Recognition of a Bradyrhizobium DUF6894 protein by an antibody Fv

The target was a DUF6894 domain-containing protein from Bradyrhizobium, with this sequence: MPRYYFDLRDDTGVALDEEGLELASSRAVQAEAAKSVADMARDAIVSAPAAGGRQSMAIDVRDARGPVMQVNFSFAIETFRTPSTSRDH

The starting binder was an antibody Fv: VH: EVQLVQSGAEVKKPGESLKISCKGSGYDQRYNWIGWVRQMPGKGLEWMGMILPRNSRTYYSEKFKVQVTISADKSISTAYLQWSSLKASDTAMYYCARGGPFKRRPLLYWGQGTLVTVSS VL: DIVMTQTPLSLSVTPGQPASISCRSSQSLVDSNGRTYLHWYLQKPGQSPQLLIYEVSNRFSGVPDRFSGSGSGTDFTLKISRVEAEDVGVYYCMQSLQTPYTFGQGTKVEIK

The predicted pose of the binder on its target:
Amino acid sequence: MPRYYFDLRDDTGVALDEEGLELASSRAVQAEAAKSVADMARDAIVSAPAAGGRQSMAIDVRDARGPVMQVNFSFAIETFRTPSTSRDH
Amino acid sequence: EVQLVQSGAEVKKPGESLKISCKGSGYDQRYNWIGWVRQMPGKGLEWMGMILPRNSRTYYSEKFKVQVTISADKSISTAYLQWSSLKASDTAMYYCARGGPFKRRPLLYWGQGTLVTVSS
Amino acid sequence: DIVMTQTPLSLSVTPGQPASISCRSSQSLVDSNGRTYLHWYLQKPGQSPQLLIYEVSNRFSGVPDRFSGSGSGTDFTLKISRVEAEDVGVYYCMQSLQTPYTFGQGTKVEIK
């Protein structure tokens, strides 16, 4: 079974997957990458400052022969009006 | 070479605080889950919890959630396990172990263990 | 919590003979992507645990091919085709499907 590596990329840099996973199908590879980027995205969105600008992240999938696919996610939060924090103070 | 080096053995009295450490090298610890595992004398392995140093996201086994604090300092590639008030029942060997960048990966590399002895 | 149950809890084996350890989980360890999050560890006397097998049947780097894992769903088996003296210790299965991650009770393997 081929071994695939799921490198984590964001605006601060790249974390290499040194262990990888043995997966039998391209669908399984895509599913793993998609789940991984979704976890990253949830964490990034929840912690994002309201005026933080665009953030980008990806999972770079590679095998012994090189790059296979990249799953990307980017988002921005645009504030049109500052939300009220208590009884409107 | 991936290595996790834990702080040395501790002998403490009940009620004292303690913070033990796990320093990683040979990989970027910021992006890898670090777990803590307890082994009471003569007993099996118990998973206590884990942390992702990049964002300090932390999971606890419910058994340990109010008893210990798991933390990390990503600038020095170090994870911590901390008690505010030790009990004699905390006497055990404590291992840290590195998973991978994602949850559900196995604990791939283990520290040498820190023996904590709590006696009056 | 997912309960992991190992049998037997102790095994005494003649050198060169096979050994087999069972692990049963209280619920399926299969994720929606079809992967099964069951792993095996060995703790040799006086040492830290070390990973042997991950995701049911995959040998970790440096693990001899006399170790093999099999199983599906809730029932898993670790086999040692020919036990050597260096294989003595306590074997643990572990699930990482959901937190808290949980270990089996351990199976002590010794040479007789």

The site combined strand residues, including Phe6, Leu8 and Ala15, an acidic loop carrying Asp17, Glu18 and Glu19, and a helical face running from Glu32 to Ser47. Below, binder residues are marked HC (heavy chain) or LC (light chain), and unmarked residues belong to the target. Numbering is sequential along each chain and follows no antibody convention. All structures and changes in binding were computed predictions, not experimental observations.

1. The starting Fv served as the working design for HC Arg105→His + LC Asp31→Tyr. The arginine, in CDR-H3, had formed a salt bridge with Asp17 and rested against Leu21; the aspartate, in CDR-L1, had paired with Lys35. With these replacements, the binder was predicted to bind less avidly, and they were dropped. No reliable pose emerged. The loss of complementary charges was a plausible cause, though neither replacement could be singled out.

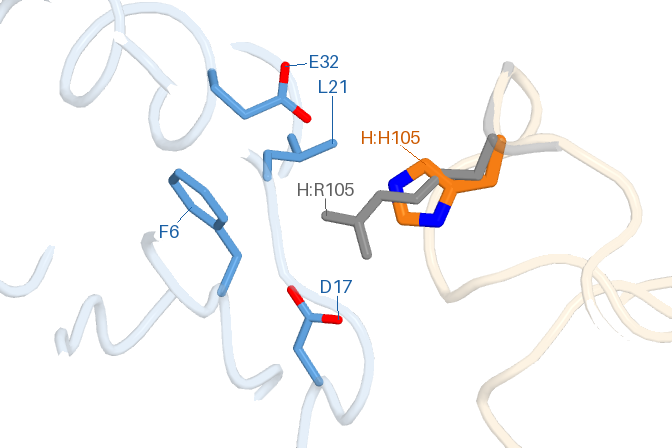
HC Arg105→His overlaid on the earlier pose, with the old side chain gray, the new one orange, and target Phe6, Asp17, Leu21 and Glu32 blue. The close-ups each come from a single predicted structure, whose polar contacts are dashed; the text goes by what most predictions agree on, which may be fewer bonds.

2. HC Arg98→Ala + HC Phe102→Trp altered CDR-H3, where the arginine had paired with Glu18 and Glu19 and the phenylalanine had nestled among Phe6, Leu8, Ser36 and Ile59. The combination was predicted to be detrimental to binding and was set aside. Its placement was uncertain, so lost charge pairing and crowding by the larger ring both remained possible explanations.

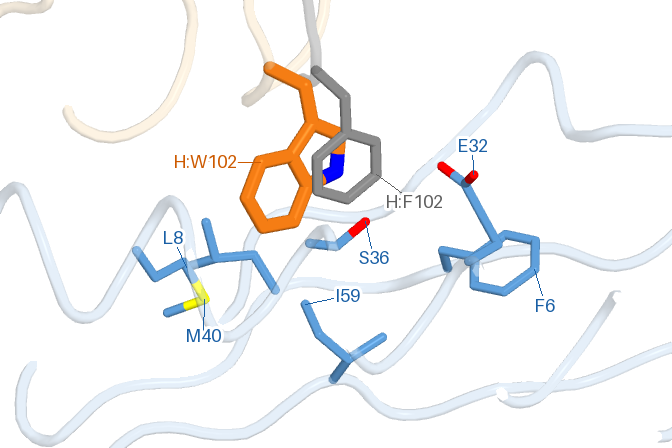
HC Phe102→Trp among target Phe6, Leu8, Ser36, Met40 and Ile59.

3. In HC Arg57→Gly + LC Tyr54→Val, the CDR-H2 arginine had formed a salt bridge with Asp43, while the framework tyrosine had only grazed Arg3 and Glu22. Predicted affinity fell, and the working design stood. No dependable structure showed whether the missing charge, the flexibility of glycine or the loss of the aromatic ring mattered.

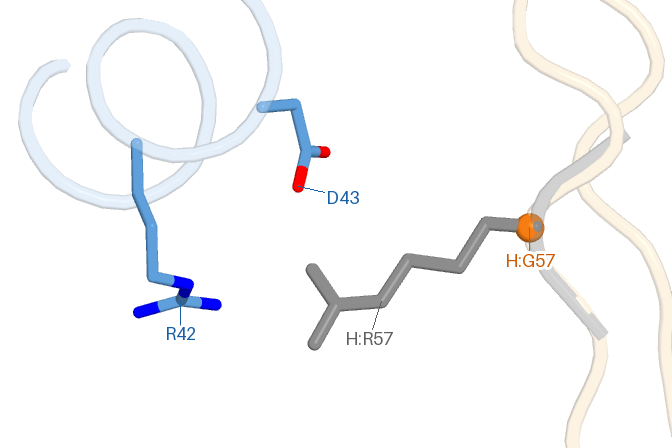
HC Arg57→Gly overlaid on the earlier pose, beside target Arg42 and Asp43.

4. HC Tyr27→Asp + LC Arg35→Phe replaced a CDR-H1 tyrosine that had brushed Glu18 and a CDR-L1 arginine that had paired with Glu32. So modified, the binder was expected to hold the target less tightly, and it was not kept. The new contacts were unresolved, although a carboxylate near the acidic loop might have been repelled.

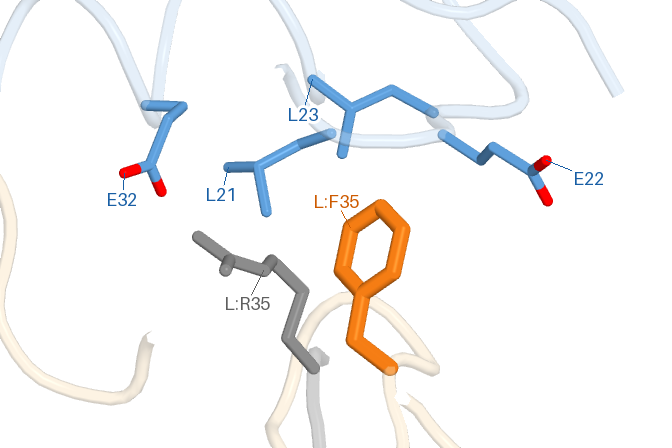
LC Arg35→Phe near target Leu21, Glu22, Leu23 and Glu32.

5. HC Leu108→Lys put a positive charge in CDR-H3 where leucine had lain against Glu19. Applied to this binder, it was predicted to be neutral for binding and was not adopted. Lysine could in principle pair with the glutamate, but the complex was too uncertain to show whether it did.

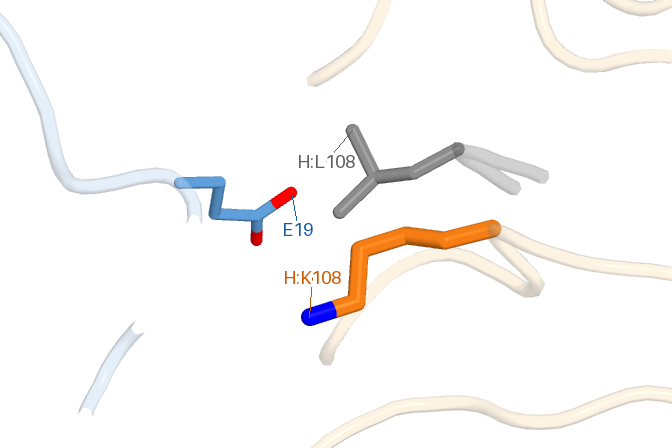
HC Leu108→Lys beside target Glu19.

6. HC Arg54→Tyr changed a CDR-H2 residue in glancing contact with Asp10. Computed affinity held roughly steady, leaving the working design unchanged. The tyrosine could not be placed with confidence, but the result was consistent with a peripheral position.

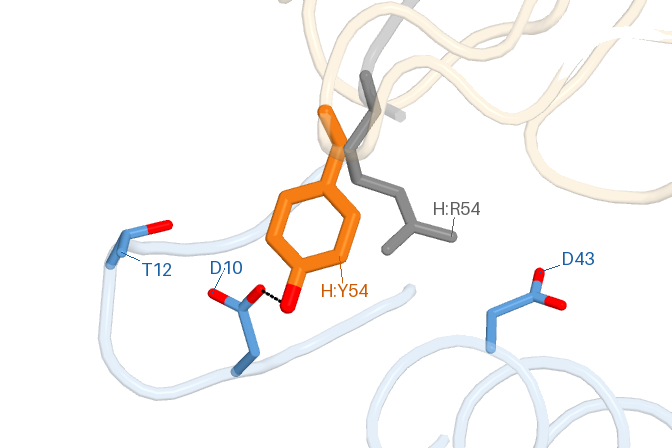
HC Arg54→Tyr near target Asp10, Thr12 and Asp43.

7. HC Phe102→His exchanged the ring that had sat against Phe6, Leu8, Ser36 and Ile59. With histidine, the binder was predicted to bind far more avidly, and it became the working design. The imidazole stayed against Phe6 and Leu8 and made hydrogen bonds to Ser36 and the Phe6 backbone. Elsewhere, HC Lys103 settled against Asp39, LC Asp31 against Lys35, and LC Asn33 against Ala31. A compact ring able to satisfy polar groups probably let the whole Fv seat more closely.

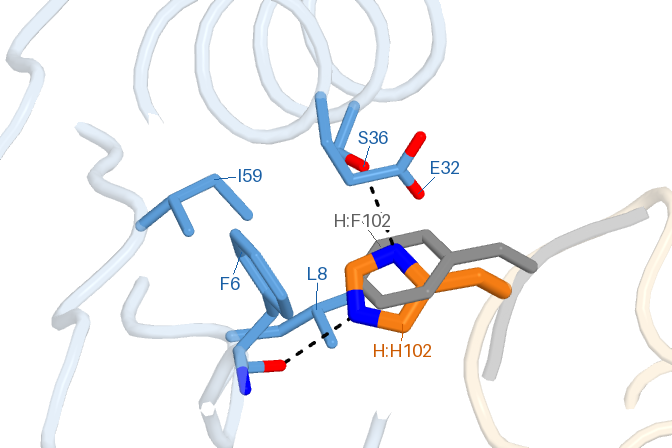
HC Phe102→His among target Phe6, Leu8, Glu32, Ser36 and Ile59.

8. HC His102→Phe + HC Arg105→Gly removed the imidazole bonded to Phe6 and Ser36, along with the side chain that had reached Asp17 and Leu21. The pair was predicted to be strongly detrimental and was discarded. No trustworthy pose resulted. Undoing the preceding gain presumably contributed, while the share due to glycine could not be separated.

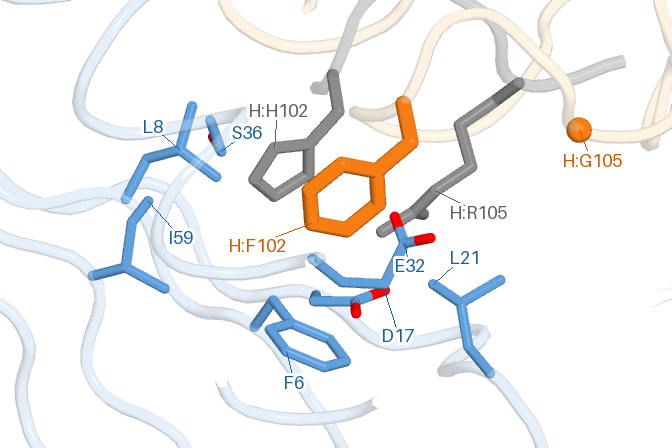
HC His102→Phe + HC Arg105→Gly with target Phe6, Leu8, Asp17, Leu21 and Ser36.

9. In HC Tyr27→Asn + LC Asp31→Tyr, the original tyrosine had scarcely reached Glu18, whereas the aspartate had lain against Lys35 in a salt bridge. Modelled affinity fell sharply, and neither replacement was retained. The geometry was uncertain; loss of the Lys35 pairing seemed the likelier cause but was not tested alone.

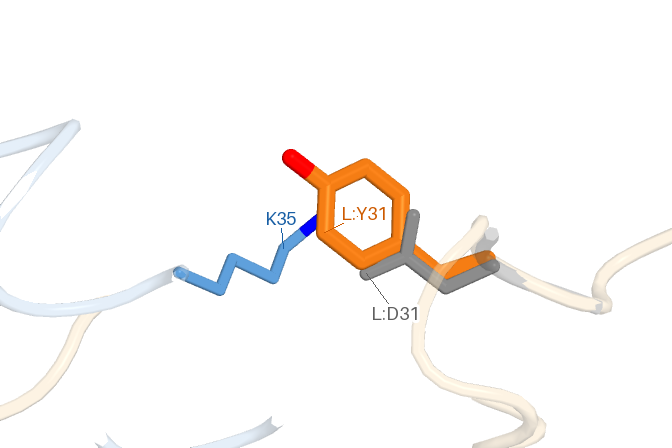
LC Asp31→Tyr overlaid on the earlier pose, beside target Lys35.

10. HC Arg105→Leu substituted a hydrocarbon side chain for the arginine that had paired with Asp17 and leaned on Leu21. With leucine, the binder was expected to bind far less avidly, so arginine stayed. Although no clear pose was obtained, the result suggested that nonpolar bulk could not stand in for a charge beside the acidic loop.

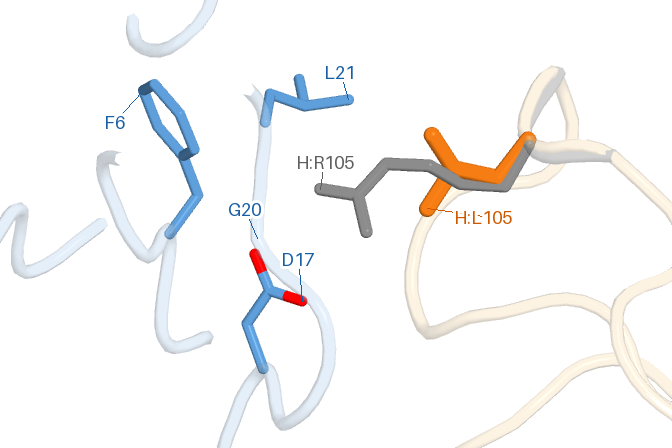
HC Arg105→Leu overlaid on the earlier pose, with target Phe6, Asp17, Gly20 and Leu21.

11. HC Arg105→Ser placed a small polar residue at the same contact with Asp17 and Leu21. It was predicted to be highly detrimental to binding and was rejected. Its contacts could not be assigned. Taken with leucine, serine implied that the position needed the reach and charge of arginine.

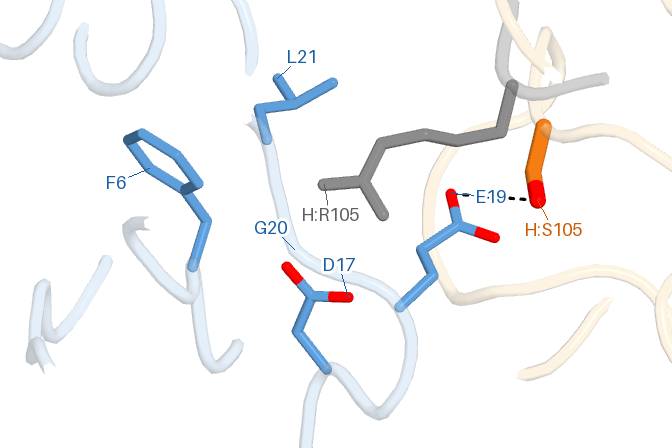
HC Arg105→Ser near target Phe6, Asp17, Glu19 and Leu21.

12. HC Arg98→Lys conserved the charge of a residue that, in the working design, had paired with Glu19. Predicted affinity fell, and arginine was retained. The lysine paired with Glu18 instead, and the binder's packing against Ala31, Lys35 and Asp39 disappeared. The longer arginine, with its broad guanidinium group, may have supported a seating that charge alone could not.

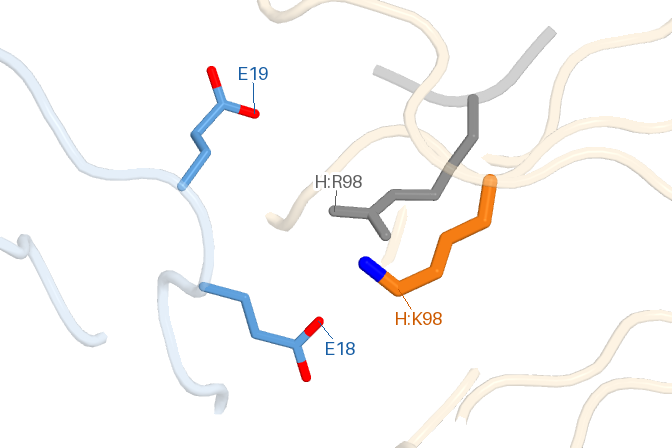
HC Arg98→Lys beside target Glu18 and Glu19.

13. HC Leu108→Lys again replaced the leucine resting on Glu19, now in the presence of HC His102. The binder was predicted to bind more avidly and became the working design. Lysine preserved the packing and formed salt bridges with Glu18 and Glu19. HC Arg98 switched from Glu19 to Glu18, HC Arg105 gained Glu19 while leaving Leu21, and LC Asn33 hydrogen-bonded to the Ala31 backbone. The contrast with trial 5 suggested that the added charge helped only once the loop was suitably seated.

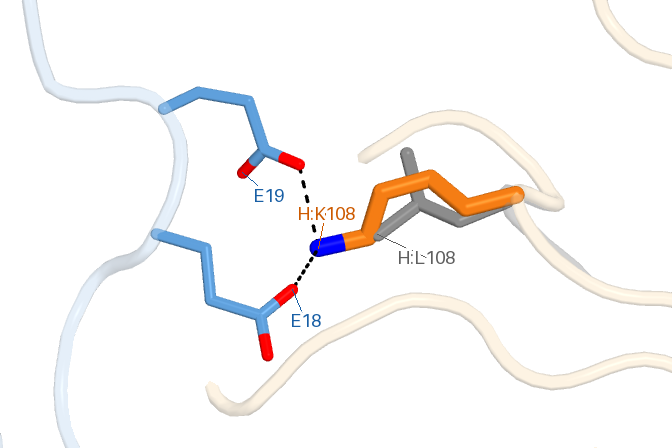
HC Leu108→Lys beside target Glu18 and Glu19, with the old binder overlaid on the new pose.

14. HC His102→Tyr enlarged the ring that had touched Phe6 and Leu8 and bonded to the Phe6 backbone. It was predicted to be severely detrimental, and histidine remained. Tyrosine kept those contacts and also reached Ser36 and Ile59, but HC Lys103 lost its packing against Asp39, and HC Arg104 its salt bridge to that residue. The backbone hydrogen bond was apparently insufficient without a small ring that let neighbouring residues approach the helix.

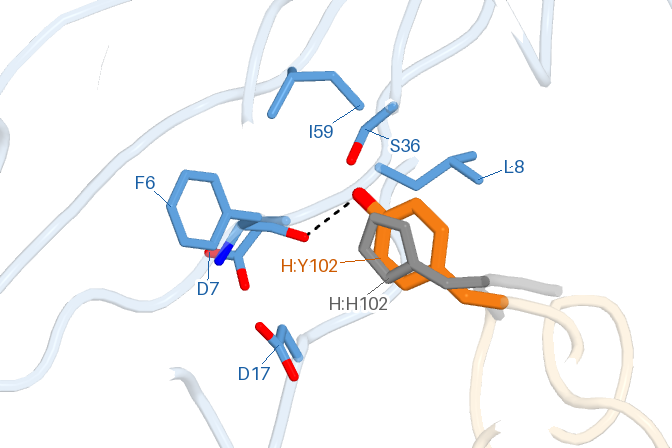
HC His102→Tyr among target Phe6, Leu8, Ser36 and Ile59.

15. HC Arg57→Ala shortened the side chain that had lain against Asp43 in a salt bridge. Computed affinity rose, and the replacement was carried forward. Alanine only skimmed Asp43 and Ser47, while HC Trp33 came to rest on Asp43. The arginine may have cost more in bulk and lost mobility than its salt bridge repaid. That bridge was therefore an unlikely explanation for trial 3.

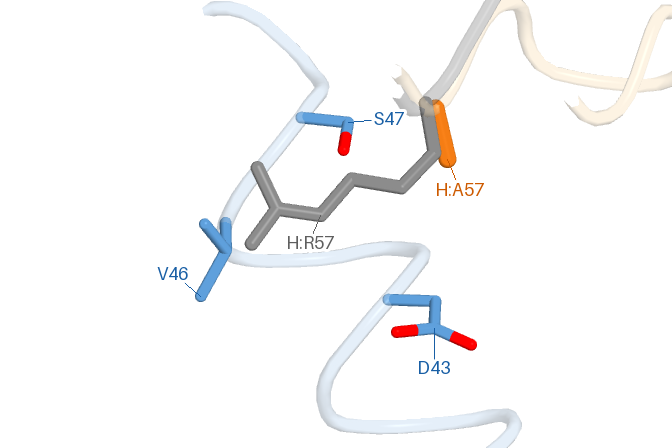
HC Arg57→Ala near target Asp43, Val46 and Ser47.

16. In HC Pro101→Ile + LC Arg35→Val, the CDR-H3 proline had touched Leu8 and Ala15, and the arginine had lain along Leu21 and Glu32, pairing with the latter. With both replacements, the binder was expected to bind more avidly, and both entered the working design. Isoleucine met Asp7, Ala15 and Asp17, and valine retained Leu21. HC Tyr31 gained contact with Leu8 and a hydrogen bond to Asp10, although HC His102 left Leu8 and HC Arg104 no longer paired with Asp39. A better fit along the strands may have outweighed the losses, but neither replacement could be credited alone.

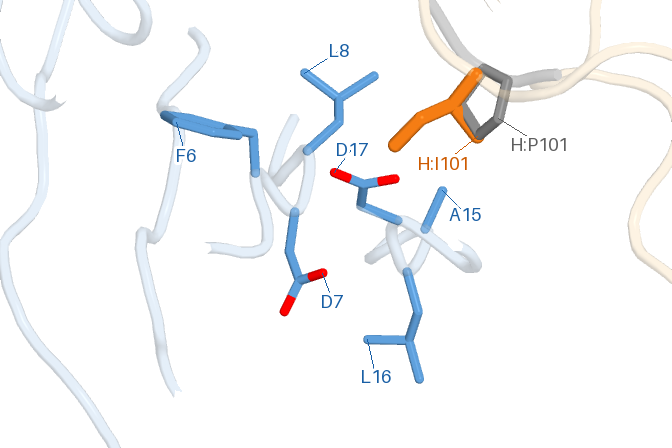
HC Pro101→Ile with target Asp7, Leu8, Ala15 and Asp17.

17. HC Arg105→Gly + LC Asp31→Tyr replaced an arginine that had paired with Asp17 and Glu19 and touched Leu21, and an aspartate that had paired with Lys35 close to the like-charged Glu32. Predicted affinity fell steeply, and the working design stood. Glycine hardly reached Glu19, and tyrosine only brushed Lys35. The binder shifted, bringing HC His102 to Asp17 and Leu21 and costing HC Tyr31 contacts with Asp10, Thr12 and Gly13. The removed salt bridges had probably helped hold the Fv in register.

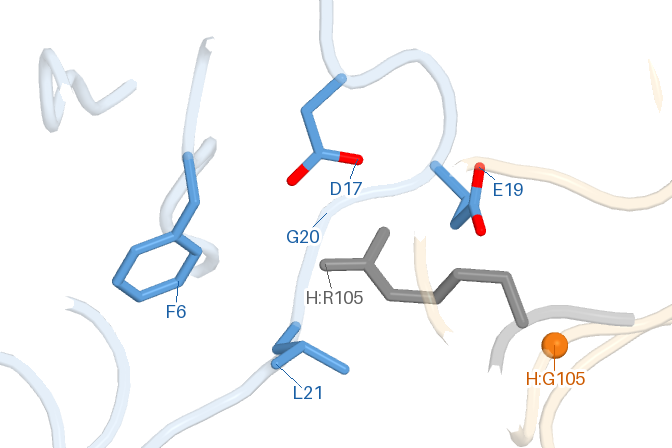
HC Arg105→Gly near target Phe6, Asp17, Glu19 and Leu21.

18. HC Arg30→Glu + HC Arg54→Tyr changed a CDR-H1 arginine that had grazed Thr12 and a CDR-H2 arginine that had grazed Leu8 and Asp10. The pair was predicted to be detrimental and was not kept. Glutamate found no stable partner, and tyrosine touched Asp10 only lightly. HC Tyr31 lost its bond to the Gly13 backbone, and HC Tyr59 its packing against Asp43. Charge reversal near an acidic surface was a reasonable suspect, since the tyrosine alone had been about neutral, albeit in an earlier design.

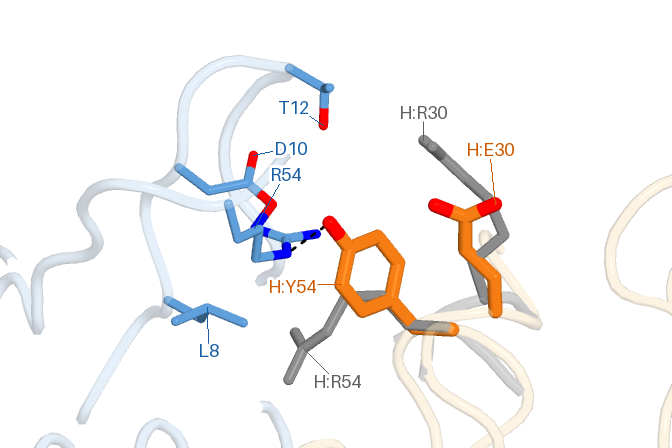
HC Arg30→Glu + HC Arg54→Tyr with the target's Leu8, Asp10, Thr12 and Arg54.

The best design came from trial 16 and carried HC Arg57→Ala + HC Pro101→Ile + HC Phe102→His + HC Leu108→Lys + LC Arg35→Val. It was predicted to bind far better than the starting Fv, and its interface was modelled with confidence.

Its sequence was: VH: EVQLVQSGAEVKKPGESLKISCKGSGYDQRYNWIGWVRQMPGKGLEWMGMILPRNSATYYSEKFKVQVTISADKSISTAYLQWSSLKASDTAMYYCARGGIHKRRPLKYWGQGTLVTVSS VL: DIVMTQTPLSLSVTPGQPASISCRSSQSLVDSNGVTYLHWYLQKPGQSPQLLIYEVSNRFSGVPDRFSGSGSGTDFTLKISRVEAEDVGVYYCMQSLQTPYTFGQGTKVEIK

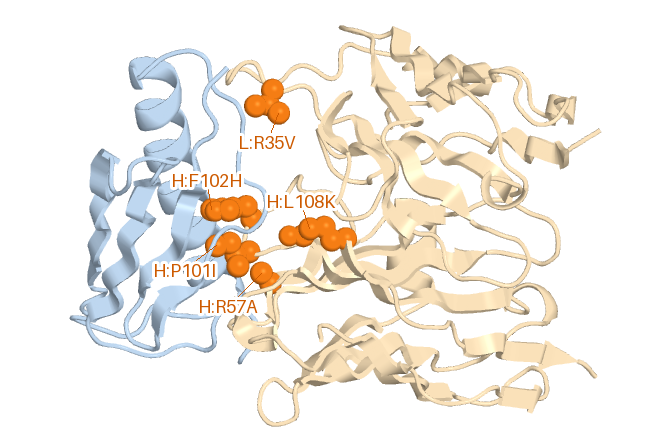
The final complex, with the target pale blue, the binder pale orange and side chains that differ from the start as orange spheres.

The predictions favored a binder whose CDR-H3 met the acidic loop, Asp17 to Glu19, with long, positively charged side chains: HC Arg98, HC Arg105 and HC Lys108. Beside Phe6 they favored the small polar ring of HC His102, hydrogen-bonded to the target backbone. Around this core, HC Tyr31 and HC Ile101 covered the strands, while HC Lys103 paired with Asp39 and Asp43 on the helix, HC Tyr59 bonded to Asp43, and LC Asp31 paired with Lys35. Not every salt bridge was worth keeping: alanine was preferred at HC 57, as was valine at LC 35 when accompanied by HC Ile101. The predictions disfavored larger rings at HC 102, uncharged residues at HC 105 and even lysine at HC 98. On the weaker evidence of paired replacements, they also argued against tyrosine at LC 31 and new acidic residues in CDR-H1.